The target is a YCII-related domain-containing protein, or possibly one domain of it. The site lies along a helix and the loop and strands beside it, and the binder is an antibody Fv.

Target sequence: MARYMLSVHSREGEVREPPTEEEMQRSHAQLGVIEREMAAEGAWVFSARLHEAGTATVVRMSGDEVLTTDGPFAESKDHLGGFYLIEAADLDAALGWAAKVTAAIGVPIEVRPLAGFADEPRA

Starting binder: VH: EVQLVQSGAEVKKPGSSVKVSCKASGGTFRSIASNWVRQAPGQGLEWMGGIYGRWGTTNYAQKFQGRVTITADESTSTAYMELSSLRSEDTAVYFCARETVRGKKYNIIWGQGTMVTVSS VL: QSVLTQPPSASGTPGLRVTISCSGSSSNIGGNYVNWYQHLPGTAPKLLIHSNNKRPSGVPDRFSGSKSGTSASLAISGLQSEDEADYYCAALDSDGVTDVFGGGTKLTVL

Residues marked heavy or light are the antibody's, numbered sequentially along each chain; all others are the target's. Structures and outcomes alike are computed, with every effect read from a predicted interface score and none confirmed by experiment. Each mutant is built on the best design so far, the incumbent, and compared with it.

## Heavy Y52->F

Problem: Heavy Y52, in CDR-H2, lies against R36. What happens without its hydroxyl?

Solution: The mutant is about level by the score, so the incumbent stays. Phenylalanine still meets R36, suggesting that the ring provides what matters in this pose.

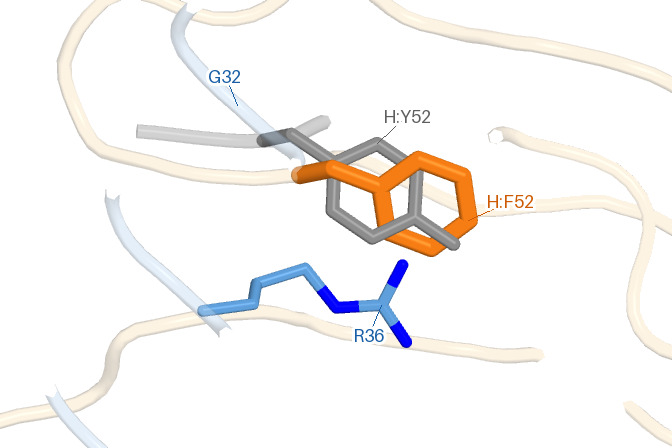
Heavy Y52->F near target G32 and R36, with the old side chain gray, the new one orange and target residues blue. These views use one predicted model apiece and draw its polar contacts as dashes; a bond that most other predictions lack is treated as absent in the text.

## Heavy G53->L and Y106->L

Problem: Heavy G53, in CDR-H2, grazes E35, while heavy Y106, in CDR-H3, covers A39 and A40. How does leucine fare at both?

Solution: Superior by the score, this mutant becomes the incumbent. Heavy L53 finds no steady partner, heavy L106 rests on A39, and heavy Y52 now reaches A29. The binder may be seated differently on the helix, but neither swap can be credited alone.

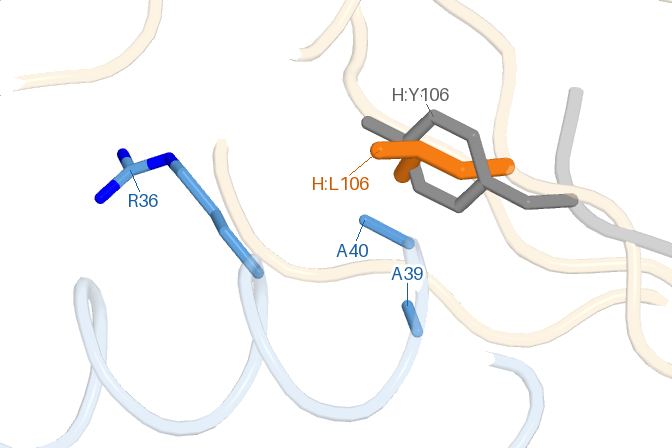
Heavy Y106->L with target R36, A39 and A40.

## Heavy Y52->F beside heavy L53

Problem: Heavy Y52 now touches A29, G32 and R36, and hydrogen-bonds to R36. What does phenylalanine do in this setting?

Solution: The mutant is superior by the score, and the swap carries forward. The ring settles on G32, V33 and R36, while heavy W55 gains a hydrogen bond to E35. A nonpolar ring plausibly suits this stretch of helix, where glycine leaves room, though the advantage appears only alongside the two leucines.

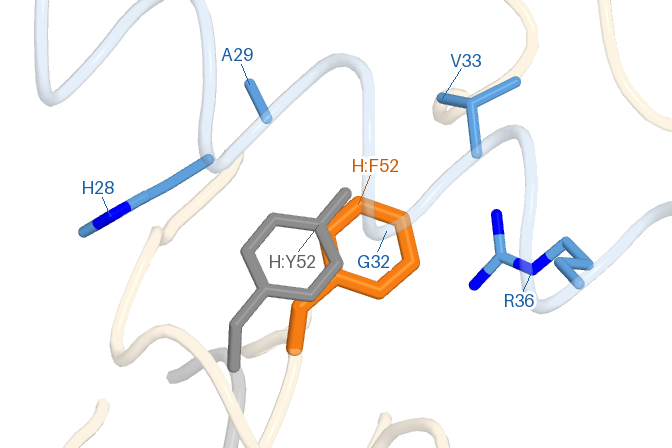
Heavy Y52->F with target H28, A29, G32, V33 and R36.

## Heavy K104->G

Problem: Heavy K104, in CDR-H3, touches G42 and V45 and forms a salt bridge with E87, close to the positive R3. What if its side chain goes?

Solution: The score hardly moves, and the incumbent remains. Glycine only brushes G42 and W44. Perhaps repulsion from R3 was offsetting the attraction to E87, leaving little to lose.

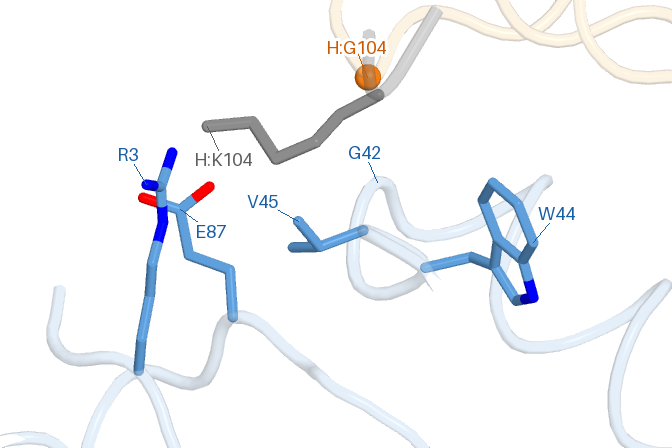
Heavy K104->G with target R3, G42, W44, V45 and E87.

## Heavy R54->S

Problem: Heavy R54, in CDR-H2, makes a salt bridge with E35. How does a small, neutral serine compare?

Solution: It is inferior by the score and is dropped. Serine hydrogen-bonds to E35 and S47, but heavy F52 loses V33. The new bonds apparently do not make up for the charge pair.

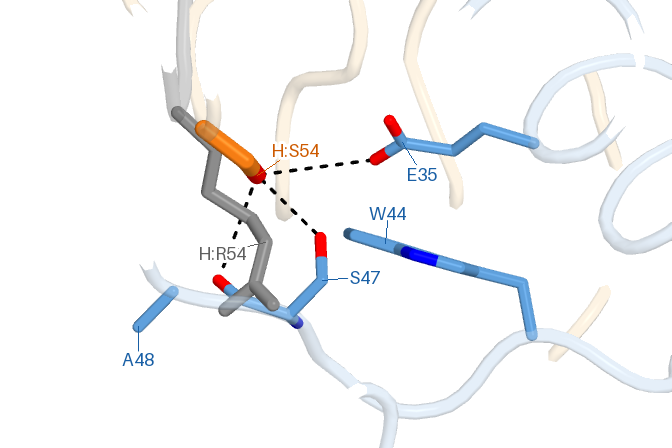
Heavy R54->S with target E35, W44, S47 and A48, the old binder laid onto the new pose.

## Heavy A33->G

Problem: Heavy A33, in CDR-H1, makes only glancing contact with R36. What follows from removing its methyl group?

Solution: By the score, the mutant is far inferior, and the incumbent stands. Glycine has no steady contact, and light Y33 loses its packing against E41. These changes hardly explain so large a drop; glycine's flexibility may unsettle the loop.

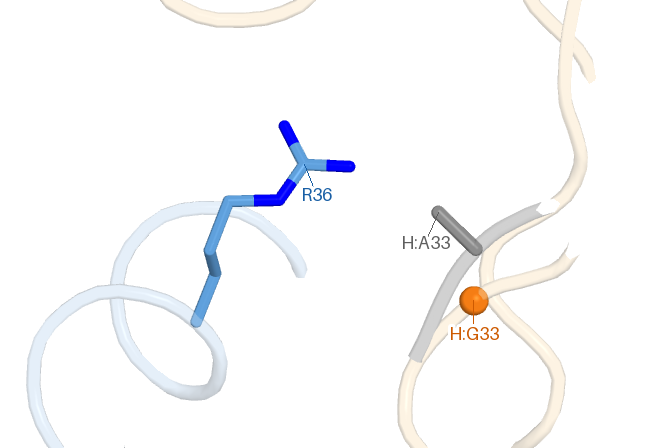
Heavy A33->G with target R36.

## Heavy F52->L and light S51->D

Problem: Heavy F52 covers G32, V33 and R36, and light S51, in CDR-L2, hydrogen-bonds to the backbone of A40. What do leucine and aspartate do in their places?

Solution: The pair is far inferior by the score and is discarded. Heavy L52 touches only H28, while light D51 meets A40 and forms a salt bridge with R36. Losing the ring's broad contact is a plausible cause, but the aspartate could also be responsible.

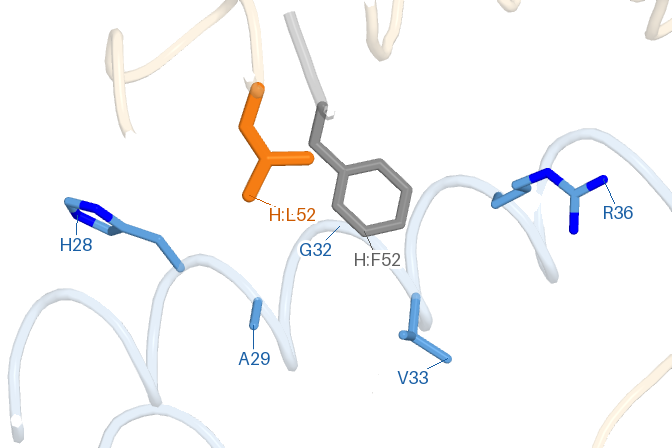
Heavy F52->L with target H28, A29, G32, V33 and R36.

## Heavy E99->D

Problem: Heavy E99, in CDR-H3, forms a salt bridge with R36. How does the same charge fare on a side chain one carbon shorter?

Solution: Aspartate proves far inferior by the score, so glutamate stays. The bridge survives, but light G96 loses its backbone hydrogen bond to R36, and light Y33 its packing on E41. The shorter reach may pull R36 out of position for its other partners.

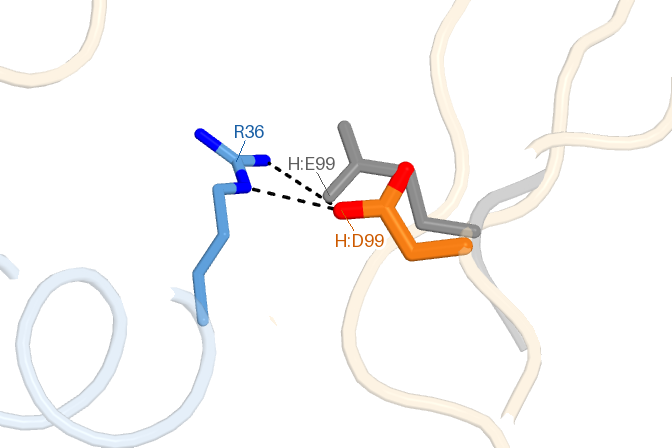
Heavy E99->D with target R36.

## Heavy T57->S and K104->G

Problem: Heavy T57, in CDR-H2, rests on A29, and heavy K104 contacts G42, V45 and E87. What comes of trimming both?

Solution: Mutant and incumbent are roughly tied by the score, and neither swap is kept. Serine touches H28 and A29, while glycine just skims G42. Since heavy K104->G alone changes little, threonine's methyl seems dispensable too.

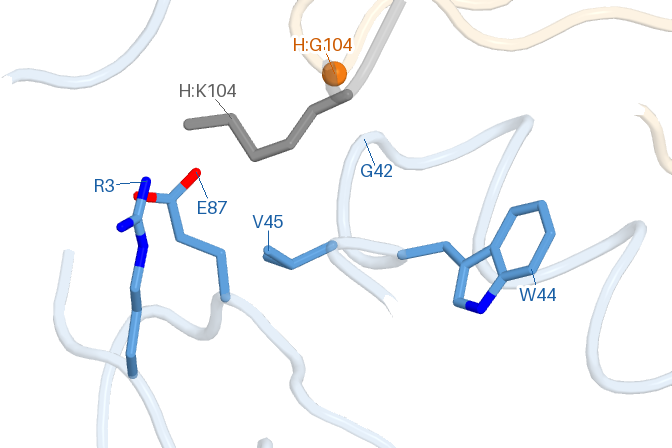
Heavy K104->G with target R3, G42, W44, V45 and E87.

## Heavy A33->R and light Y33->V

Problem: Heavy A33 grazes R36. Light Y33, in CDR-L1, lies over A40 and E41 and hydrogen-bonds to the latter. What happens when the first grows and the second shrinks?

Solution: The result is inferior by the score, and both swaps are dropped. Heavy R33 puts a positive charge beside R36, and light V33 has no lasting target contact. Repulsion, the missing tyrosine contacts or both could account for it.

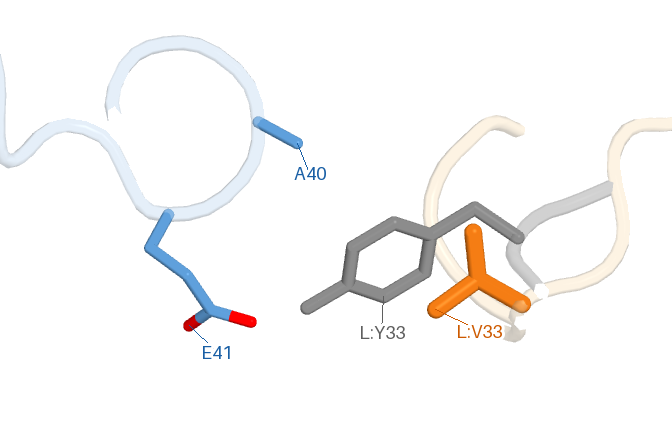
Light Y33->V with target A40 and E41.

## Heavy R54->H

Problem: Heavy R54 pairs with the negative E35. What does histidine's polar ring do there?

Solution: Arginine stays, as the mutant is inferior by the score. Histidine hydrogen-bonds to E35 and touches W44, but heavy W55 loses its packing on E35. Like serine, histidine is shorter and usually neutral, so both results suggest a preference for a long, positive side chain.

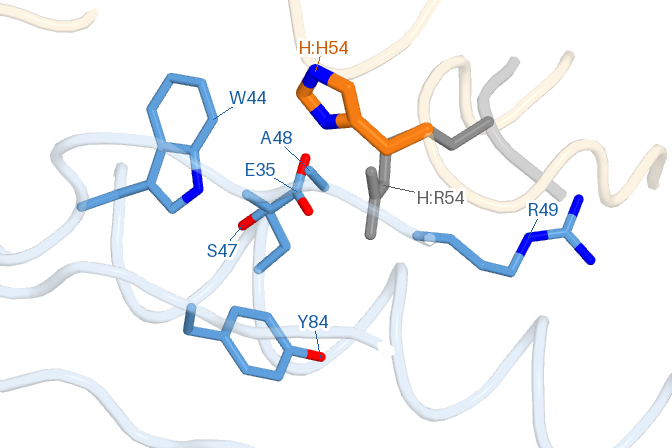
Heavy R54->H with target E35, W44, S47, A48, R49 and Y84.

## Heavy G103->E

Problem: Heavy G103, in CDR-H3, has only faint contact with W44. What does an acidic side chain do here?

Solution: The two designs are comparable by the score, and the incumbent holds. Glutamate finds no steady partner and may simply face solvent. A few contacts elsewhere, including that of heavy I32 with W44, lapse at little apparent cost.

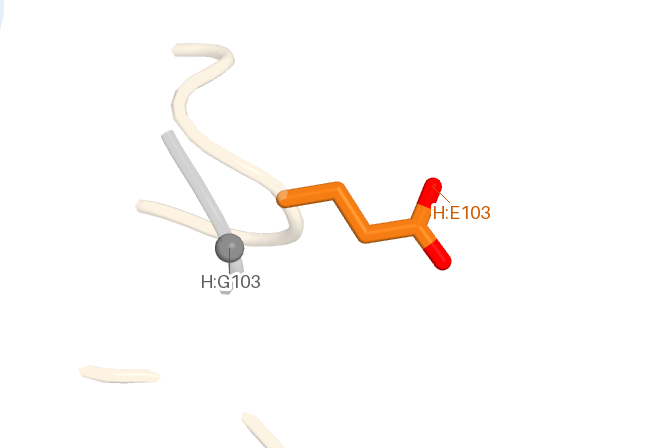
Heavy G103->E, with no target residue close enough to draw.

## Heavy W55->L and K104->G

Problem: Heavy W55, in CDR-H2, spans H28, L31, E35 and R49 and hydrogen-bonds to E35. Heavy K104 reaches G42, V45 and E87. How do leucine and glycine compare?

Solution: This mutant comes out far inferior by the score and is set aside. Leucine keeps only H28 and L31, and glycine scarcely meets G42. Because heavy K104->G is tolerated alone, the tryptophan's loss is the likelier cause: leucine has neither its broad ring nor its hydrogen-bond donor.

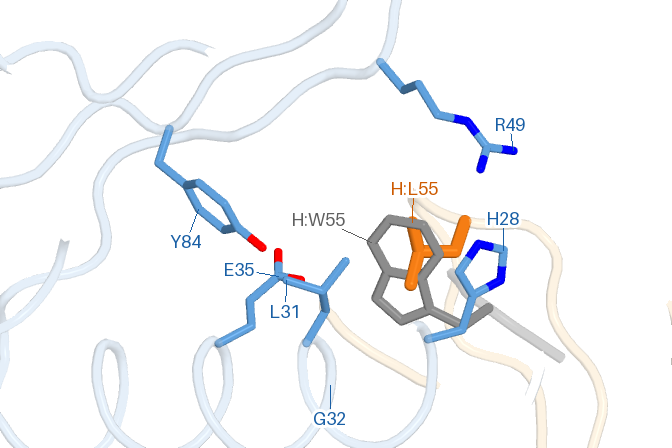
Heavy W55->L with target H28, L31, G32, E35, R49 and Y84.

## Light L92->F

Problem: Light L92, in CDR-L3, leans against R36. What does an aromatic ring change?

Solution: The mutant is essentially even by the score, so leucine remains. Phenylalanine touches R36 too, and light K54 gains a salt bridge with E41 as light S51 loses its bond to A40. Either nonpolar side chain seems adequate.

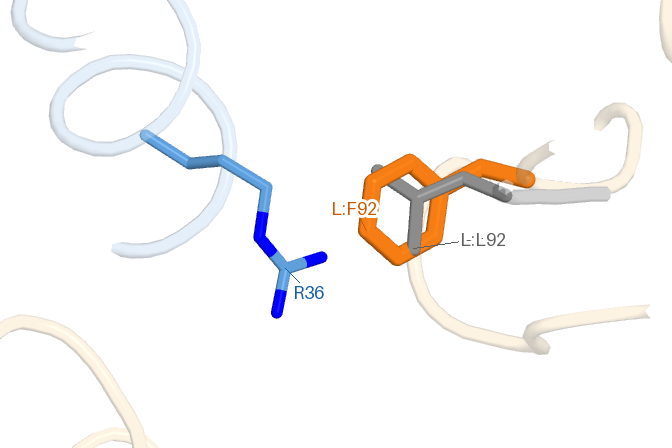
Light L92->F with target R36.

## What the target wants

The best design carries heavy G53->L, Y106->L and Y52->F. It is far superior to the start by the score, and its interface is predicted with confidence.

Final binder: VH: EVQLVQSGAEVKKPGSSVKVSCKASGGTFRSIASNWVRQAPGQGLEWMGGIFLRWGTTNYAQKFQGRVTITADESTSTAYMELSSLRSEDTAVYFCARETVRGKKLNIIWGQGTMVTVSS VL: QSVLTQPPSASGTPGLRVTISCSGSSSNIGGNYVNWYQHLPGTAPKLLIHSNNKRPSGVPDRFSGSKSGTSASLAISGLQSEDEADYYCAALDSDGVTDVFGGGTKLTVL

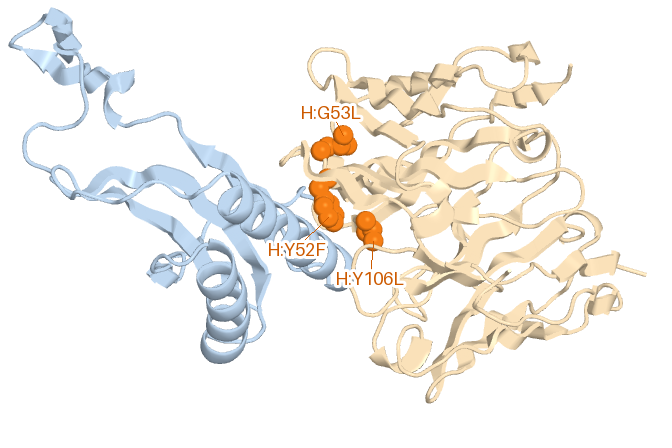
The final complex, with the target pale blue, the binder pale orange and side chains that differ from the start as orange spheres.

The predictions favor a binder that covers the helix from H28 to E41 with rings and answers its charges. They favor phenylalanine at heavy 52 over G32, V33 and R36, in company with leucines at heavy 53 and 106, and tryptophan at heavy 55 reaching from H28 and L31 to R49. E35 is best served by arginine at heavy 54, and R36 by a full-length glutamate at heavy 99. Heavy A33 is worth keeping, as is probably light Y33 against A40 and E41.

Heavy 57, 103 and 104 and light 92 tolerate the swaps tried. The predictions argue against glycine at heavy 33, a shorter acid at heavy 99 and serine or histidine at heavy 54. Less certainly, since those swaps come in pairs, they also disfavor trading the interface rings at heavy 52, heavy 55 and light 33 for smaller side chains, or placing a positive charge beside R36.